Editing a minibinder against a bacterial nucleotidyltransferase

The target is a nucleotidyltransferase from an unclassified member of the Bacteroidota, and the sequence used here may be just one domain of the protein.

Target sequence: MGIGRGNYQRHINHSSAKNSSPKFTNSNSIMKRDEIISIIKDYFTDKPVKSVYLFGSFARGEKYYNDVDVLVDFERGITLIDHAKFINDLAELIGEKVDIVPHSGLSSRIKPYVDAEKILIHER

The site is a helix on the target and the loop leading into it. Facing it is a helical minibinder of 92 residues.

Starting binder: MLEILKRLVRLAEAFLRVAYFAYKLDKENPEELYEEVKAFSEEFYEEVKKLENKPEFTEEEKKQLKEVKNLYKKLQKYEEYIYKKLEEERKQ

This is the structural model for those sequences.
Amino acid sequence: MGIGRGNYQRHINHSSAKNSSPKFTNSNSIMKRDEIISIIKDYFTDKPVKSVYLFGSFARGEKYYNDVDVLVDFERGITLIDHAKFINDLAELIGEKVDIVPHSGLSSRIKPYVDAEKILIHER
Amino acid sequence: MLEILKRLVRLAEAFLRVAYFAYKLDKENPEELYEEVKAFSEEFYEEVKKLENKPEFTEEEKKQLKEVKNLYKKLQKYEEYIYKKLEEERKQ
Repeated sequence: MGIGRGNYQRHINHSSAKNSSPKFTNSNSIMKRDEIISIIKDYFTDKPVKSVYLFGSFARGEKYYNDVDVLVDFERGITLIDHAKFINDLAELIGEKVDIVPHSGLSSRIKPYVDAEKILIHER
Repeated sequence: MLEILKRLVRLAEAFLRVAYFAYKLDKENPEELYEEVKAFSEEFYEEVKKLENKPEFTEEEKKQLKEVKNLYKKLQKYEEYIYKKLEEERKQ
């Protein structure tokens, strides 16, 4: 039961993960936390976003995390294609799985938990 | 070529996640969602077509091309699903 972490993909992509090798140690052993944060901040500097926060296990400083959770307040005109490109670009740059949640998509049930742990890394 | 194919696969997977999330949250206009999925599908198809120009592919390229085509089919099914939902809403 992998709920409550904002795992956006729980419906679309689950053909079956049971037979795959669940090895994330390769992907998260190279780059330091500060480097990842710097890359994400620099990436959004020229994008039409109002603010960027980190949340989830990475933001909490946990040793083991599956992805880097990013909360973004998009300016008007950002398309779903743009959103997907941001996810893909960041994942390539940092070598980690990235999930981007728009501020508008933050449900009232999880908002208090996200607000309690979120870390501001970029603001216009 | 192989790295370009891998990037296309990852982009399509990310798009499907974002589009599905937008649909489930009822935060996106269904007509607008349909148009965005259609636009992405058309661009994705055209990029894949450009890459299929060469006469032979390595085994790894063949694998990625199969996955790309599978993702294109998923995009088409999702586009069709959204279209049917729009038609159902218009009947009311």

All structures and binding outcomes here are computed predictions, not laboratory measurements. Each trial edits the current lead, meaning the best design so far, and is compared with it. Edits are always in the binder.

The first trial is A14I, in the binder's first helix, where the alanine rests against target A84 and I87. The variant is predicted to bind better and becomes the current lead. Isoleucine keeps both contacts and also reaches target N88, probably filling space that a methyl group leaves empty. Nearby, binder L11 loses touch with N88, while binder R7 gains a salt bridge to target D89.

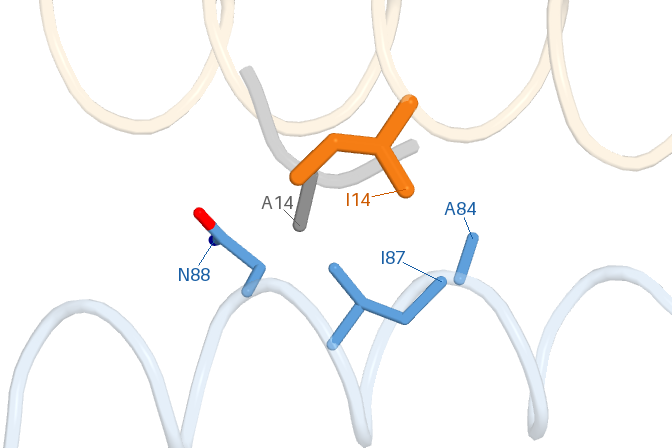
A14I beside target A84, I87 and N88, with the old side chain in gray, the new one in orange and target residues in blue. Here and below, any dashes link polar atoms that lie close in one sampled model; the discussion ignores those that don't recur across predictions.

K62R exchanges one positive side chain for another in the third helix, where the lysine has no lasting contact with the target. Predicted binding is about the same, and the edit is set aside. Arginine finds no partner either, which likely explains the indifference.

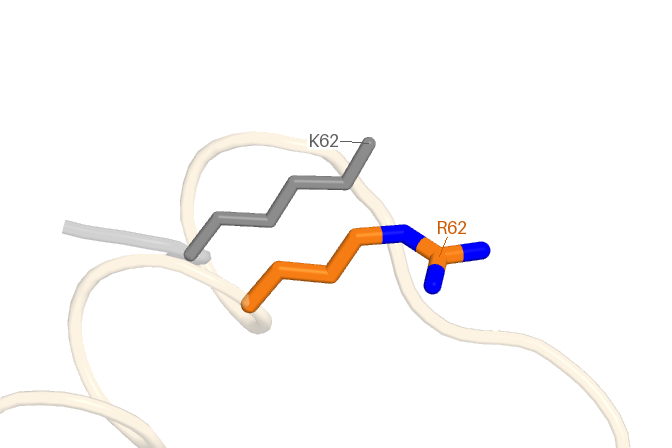
K62R, with no target residue near enough to draw.

E36Q alters a second-helix glutamate that lies against target T79 and L80 and hydrogen-bonds to the L80 backbone. The modelled interaction is essentially unchanged, so the lead stays. The binder shifts and this position loses T79, but glutamine preserves the L80 contact and hydrogen bond. The negative charge therefore seems dispensable.

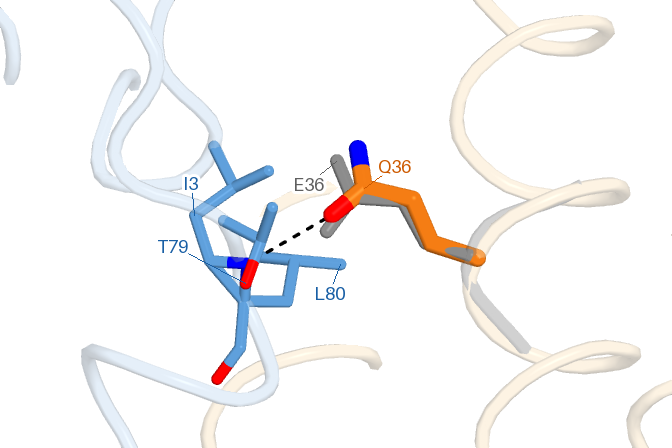
E36Q near target I3, T79 and L80, with the old binder overlaid on the new pose.

The next trial combines L16A, R17K and E36K. The first two residues, in the first helix, have no regular target partner, while E36 holds the backbone of target L80. This variant is predicted to bind far worse, and the model cannot place it reliably. Losing the hydrogen bond is a plausible cause, though the three edits cannot be separated here.

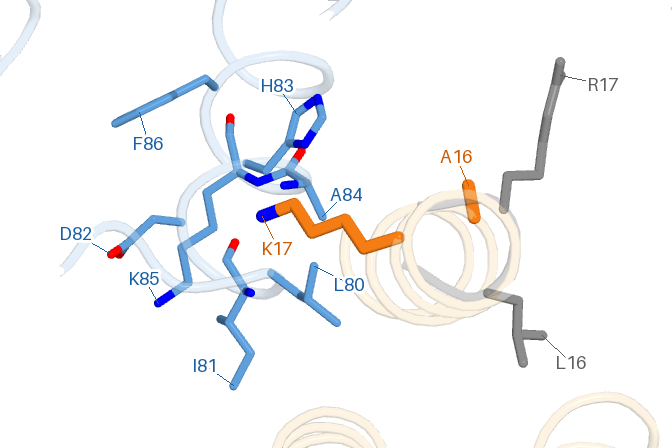
L16A and R17K near target residues L80 to F86, overlaid on the lead's pose.

F15Y, V18H and K24L all fall in the first helix. F15 sits against target L80, I81 and A84, V18 meets target L80 and H83, and K24 has no steady contact. The predicted effect is strongly negative, with no dependable bound arrangement. Adding polar groups to a largely hydrophobic contact may be costly, since they must shed water to fit.

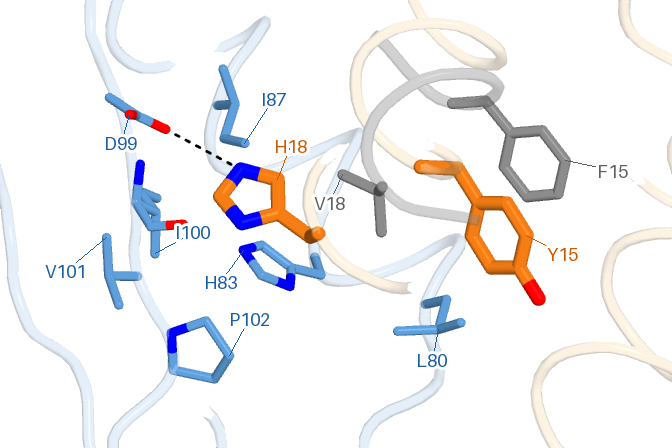
F15Y and V18H with target residues including L80, H83 and I87.

F21Y, E36R and F40L span two helices. F21 only grazes target G105, E36 contacts target T79 and L80, and F40, in the second helix, leans on target I81. The modelled interaction gets much weaker, and its geometry is uncertain. Arginine may fail to replace the hydrogen bond of E36, and leucine may cover I81 less well, but neither is tested alone.

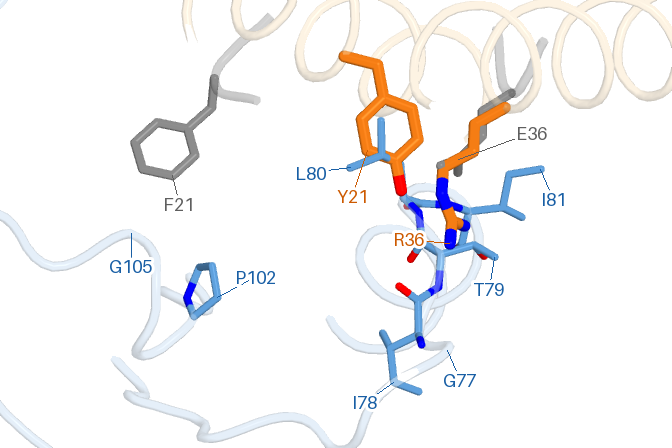
F21Y and E36R near target T79, L80, I81 and G105, overlaid on the lead's pose.

R7M replaces the first-helix arginine that forms salt bridges with target D89 and E92. The result is expected to be a much weaker binder, and no convincing complex emerges. Methionine is long and flexible but uncharged, suggesting that reach alone is not enough beside these acidic residues.

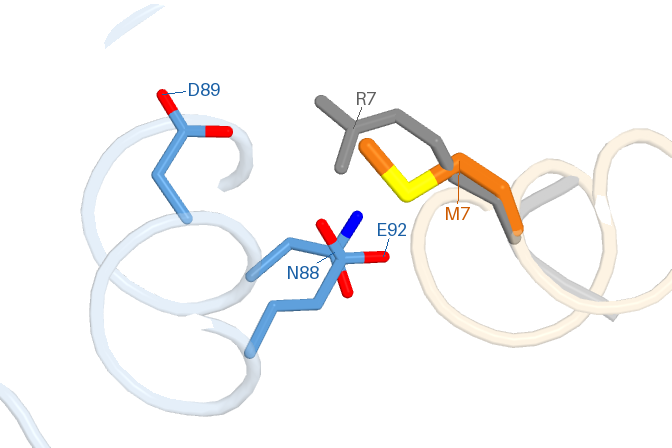
R7M with target N88, D89 and E92, overlaid on the lead's pose.

E36K now appears alone, reversing the charge of the residue that hydrogen-bonds to the target's L80 backbone. It is predicted to impair binding severely, leaving the binder without a clear position. This edit could thus account for the earlier loss with L16A and R17K. Glutamate and glutamine can both accept a hydrogen bond from a backbone NH, whereas charged lysine cannot, which may be the difference.

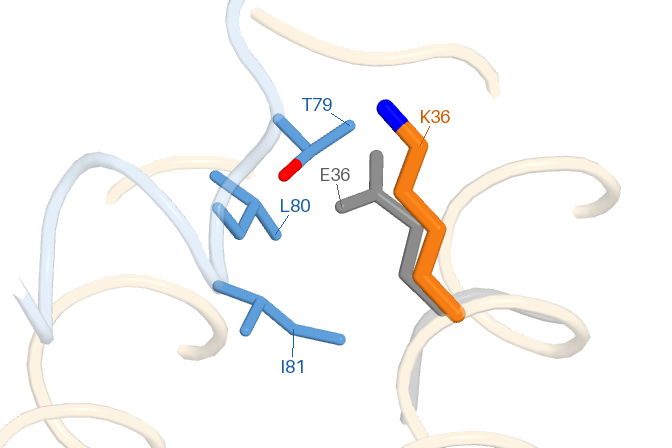
E36K with target T79, L80 and I81, overlaid on the lead's pose.

E36Y puts an aromatic ring at the same position, next to target T79 and L80. The variant is predicted to bind much worse, with no trustworthy pose. Tyrosine can form hydrogen bonds, but its hydroxyl sits at the end of a bulky, rigid ring and probably cannot stand in for the glutamate oxygen.

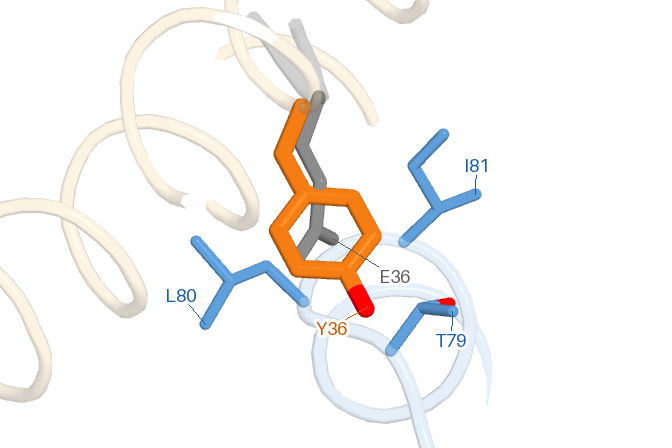
E36Y with target T79, L80 and I81, overlaid on the lead's pose.

R7Q, F15L and Y20L come together in the first helix. R7 pairs with target D89 and E92, F15 covers target L80, I81 and A84, and Y20 touches target M1 and I3. The predicted effect is sharply negative, and the docking is unresolved. Lost charge and the removal of two aromatic rings could each contribute.

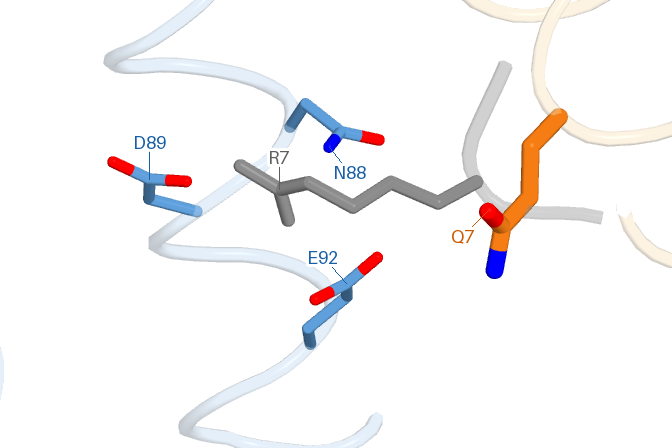
R7Q with target N88, D89 and E92.

Next come K24S, E36H and F40W. K24 has no stable partner, E36 meets target T79 and L80, and F40 meets target I81. The modelled interaction becomes far weaker, with no well-defined complex. Histidine may miss the backbone hydrogen bond, or tryptophan may crowd I81, but the trial cannot tell these apart.

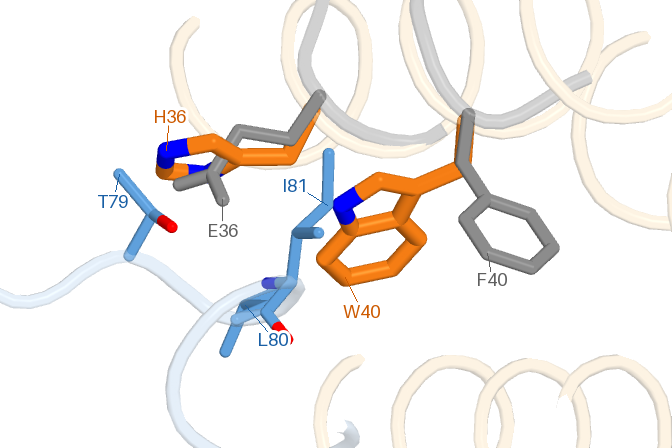
E36H and F40W with target T79, L80 and I81, overlaid on the lead's pose.

R7H offers target D89 and E92 a histidine in place of their arginine partner. This is expected to be a far weaker binder, one the model cannot seat with any certainty. Histidine is shorter and mostly uncharged at neutral pH, so it likely cannot maintain the salt bridges.

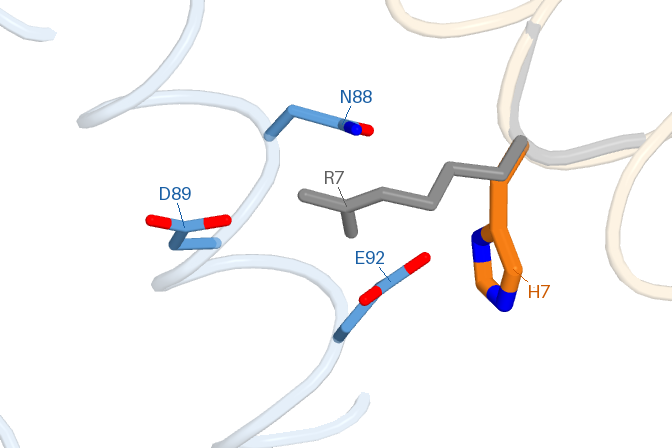
R7H with target N88, D89 and E92, overlaid on the lead's pose.

I14R changes the isoleucine nestled against target A84, I87 and N88. The edit is predicted to impair binding greatly, and no reliable pose remains. Since isoleucine outperforms alanine here, the position seems to reward hydrophobic bulk, while a long, charged side chain is probably hard to bury.

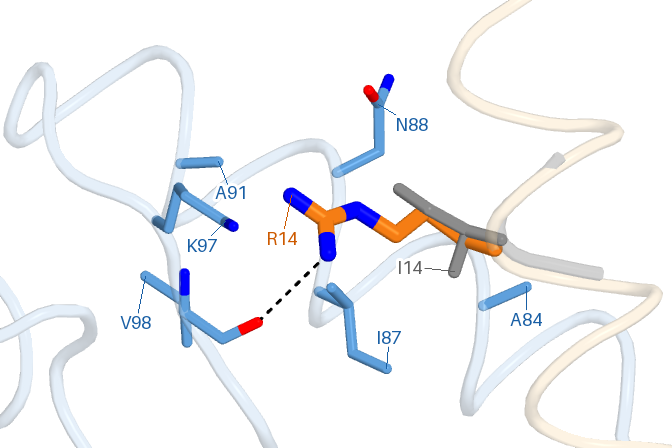
I14R with target residues including A84, I87 and N88.

R7A, F15M and F40W alter the partner of target D89 and E92 along with both phenylalanines that touch target I81. The combination is predicted to bind far worse, and its placement is unclear. Given the single edits at position 7, losing the arginine might be enough, so little can be concluded about the other two changes.

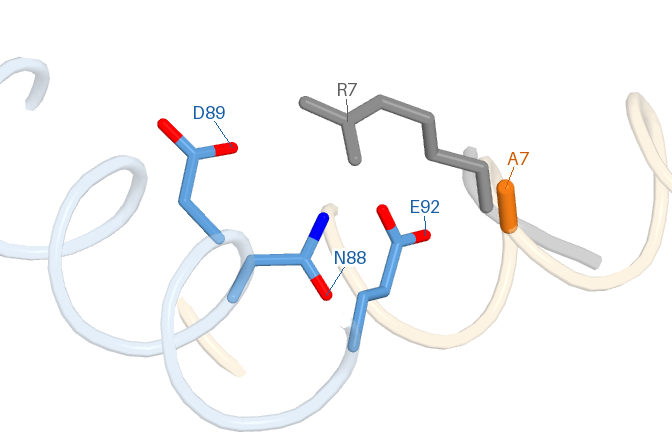
R7A with target N88, D89 and E92, overlaid on the lead's pose.

R7D swaps the arginine bridging target D89 and E92 for a short acidic residue. The modelled interaction gets much weaker, without a settled binding mode. Aspartate cannot form those salt bridges and presumably repels both partners.

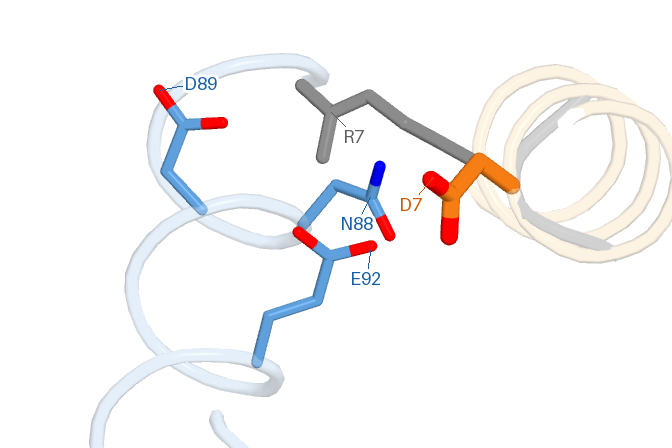
R7D with target N88, D89 and E92, overlaid on the lead's pose.

V18L adds one carbon to the first-helix residue touching target L80 and H83. The edit is predicted to improve binding, and the variant becomes the current lead, with A14I retained. The binder shifts, and leucine keeps H83 while trading L80 for target A84 and I87. Its extra reach likely extends the hydrophobic packing around binder I14.

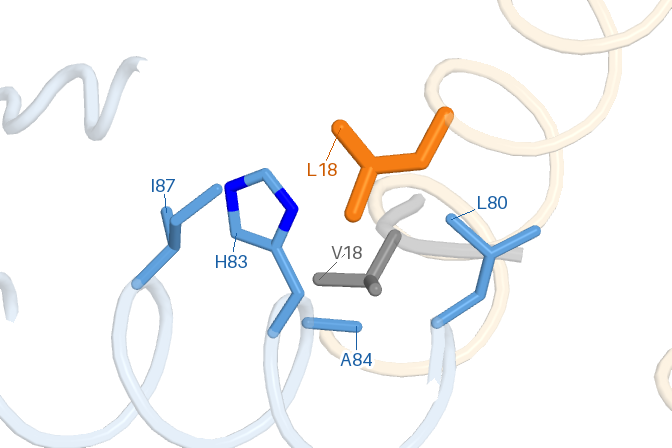
V18L with target L80, H83, A84 and I87.

E3R, K54M and P55G change one residue early in the first helix and two in a loop, none in steady contact with the target. The predicted effect is strongly negative, and the model finds no credible complex. The contacts do not explain this, although replacing a rigid proline with glycine could loosen the binder's fold.

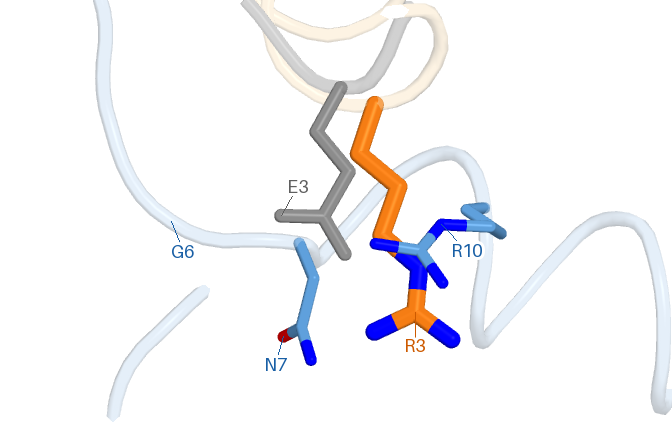
E3R near target G6, N7 and R10, overlaid on the lead's pose.

Another trial joins E3R with A39Q and K62R. E3 and K62 have no consistent target contact, and A39, in the second helix, just brushes target I81. The variant is predicted to bind better, and all three edits pass into the current lead. In a shifted pose, binder R3 forms a salt bridge with target E92, Q39 lies against I81, and R62 still has no partner. The new contacts are the likely source of the gain, but neither is isolated. E3R evidently does not spoil every design that carries it.

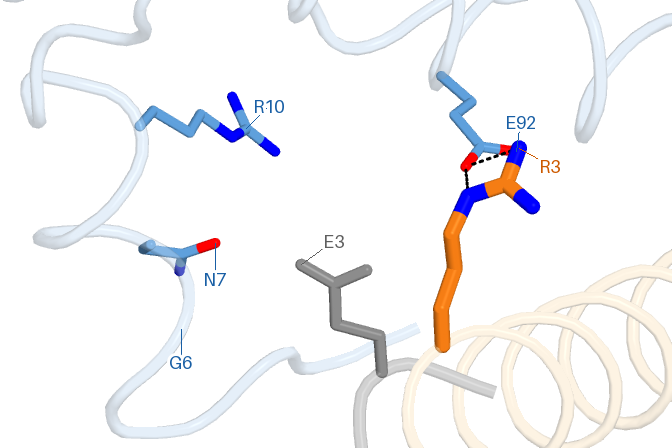
E3R with target G6, N7, R10 and E92.

T58N changes a loop threonine that has no persistent contact with the target. The predicted effect is neutral, and the edit is not kept. Asparagine also makes no steady contact, as might be expected this far from the interface.

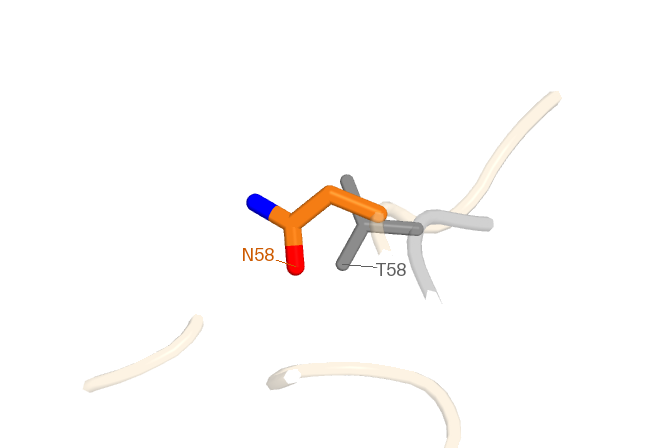
T58N, with no target residue close enough to show.

The best design overall carries E3R, A14I, V18L, A39Q and K62R. It is predicted to bind far better than the starting binder, and the model is confident about its interface.

Final binder: MLRILKRLVRLAEIFLRLAYFAYKLDKENPEELYEEVKQFSEEFYEEVKKLENKPEFTEEERKQLKEVKNLYKKLQKYEEYIYKKLEEERKQ

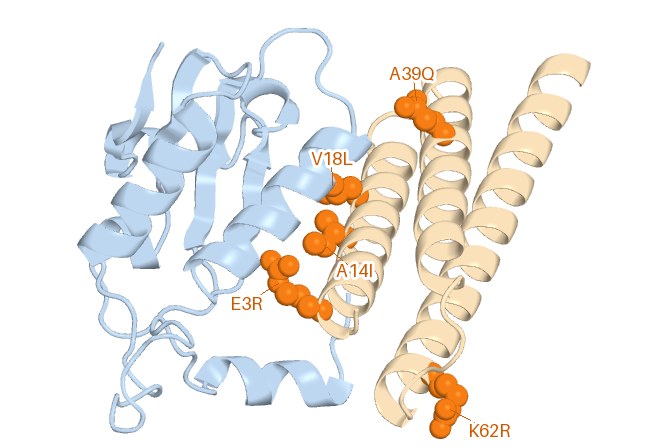
The final complex, with the target in pale blue, the binder in pale orange and side chains that differ from the start as orange spheres.

Against this target, the predictions favor a hydrophobic center with specific polar contacts at either end. Binder L11, I14, F15 and L18 cover the target helix from L80 to N88, with modestly larger aliphatic side chains preferred at 14 and 18. Binder F40 and Q39 lie against target I81. F15 and F40 are changed only in combinations, so keeping them is prudent, though their individual worth is untested.

At the acidic end, the predictions favor arginine. Binder R7 pairs with target D89 and E92 and makes a backbone hydrogen bond with target N88, while binder R3 and R10 also pair with E92. At the other end, they favor glutamate or glutamine at position 36, hydrogen-bonded to the backbone of target L80. The changes to avoid are neutral or acidic residues at 7, arginine at 14, and positive or aromatic side chains at 36. Conservative edits away from the interface, as at 58 and 62, are expected to offer little on their own.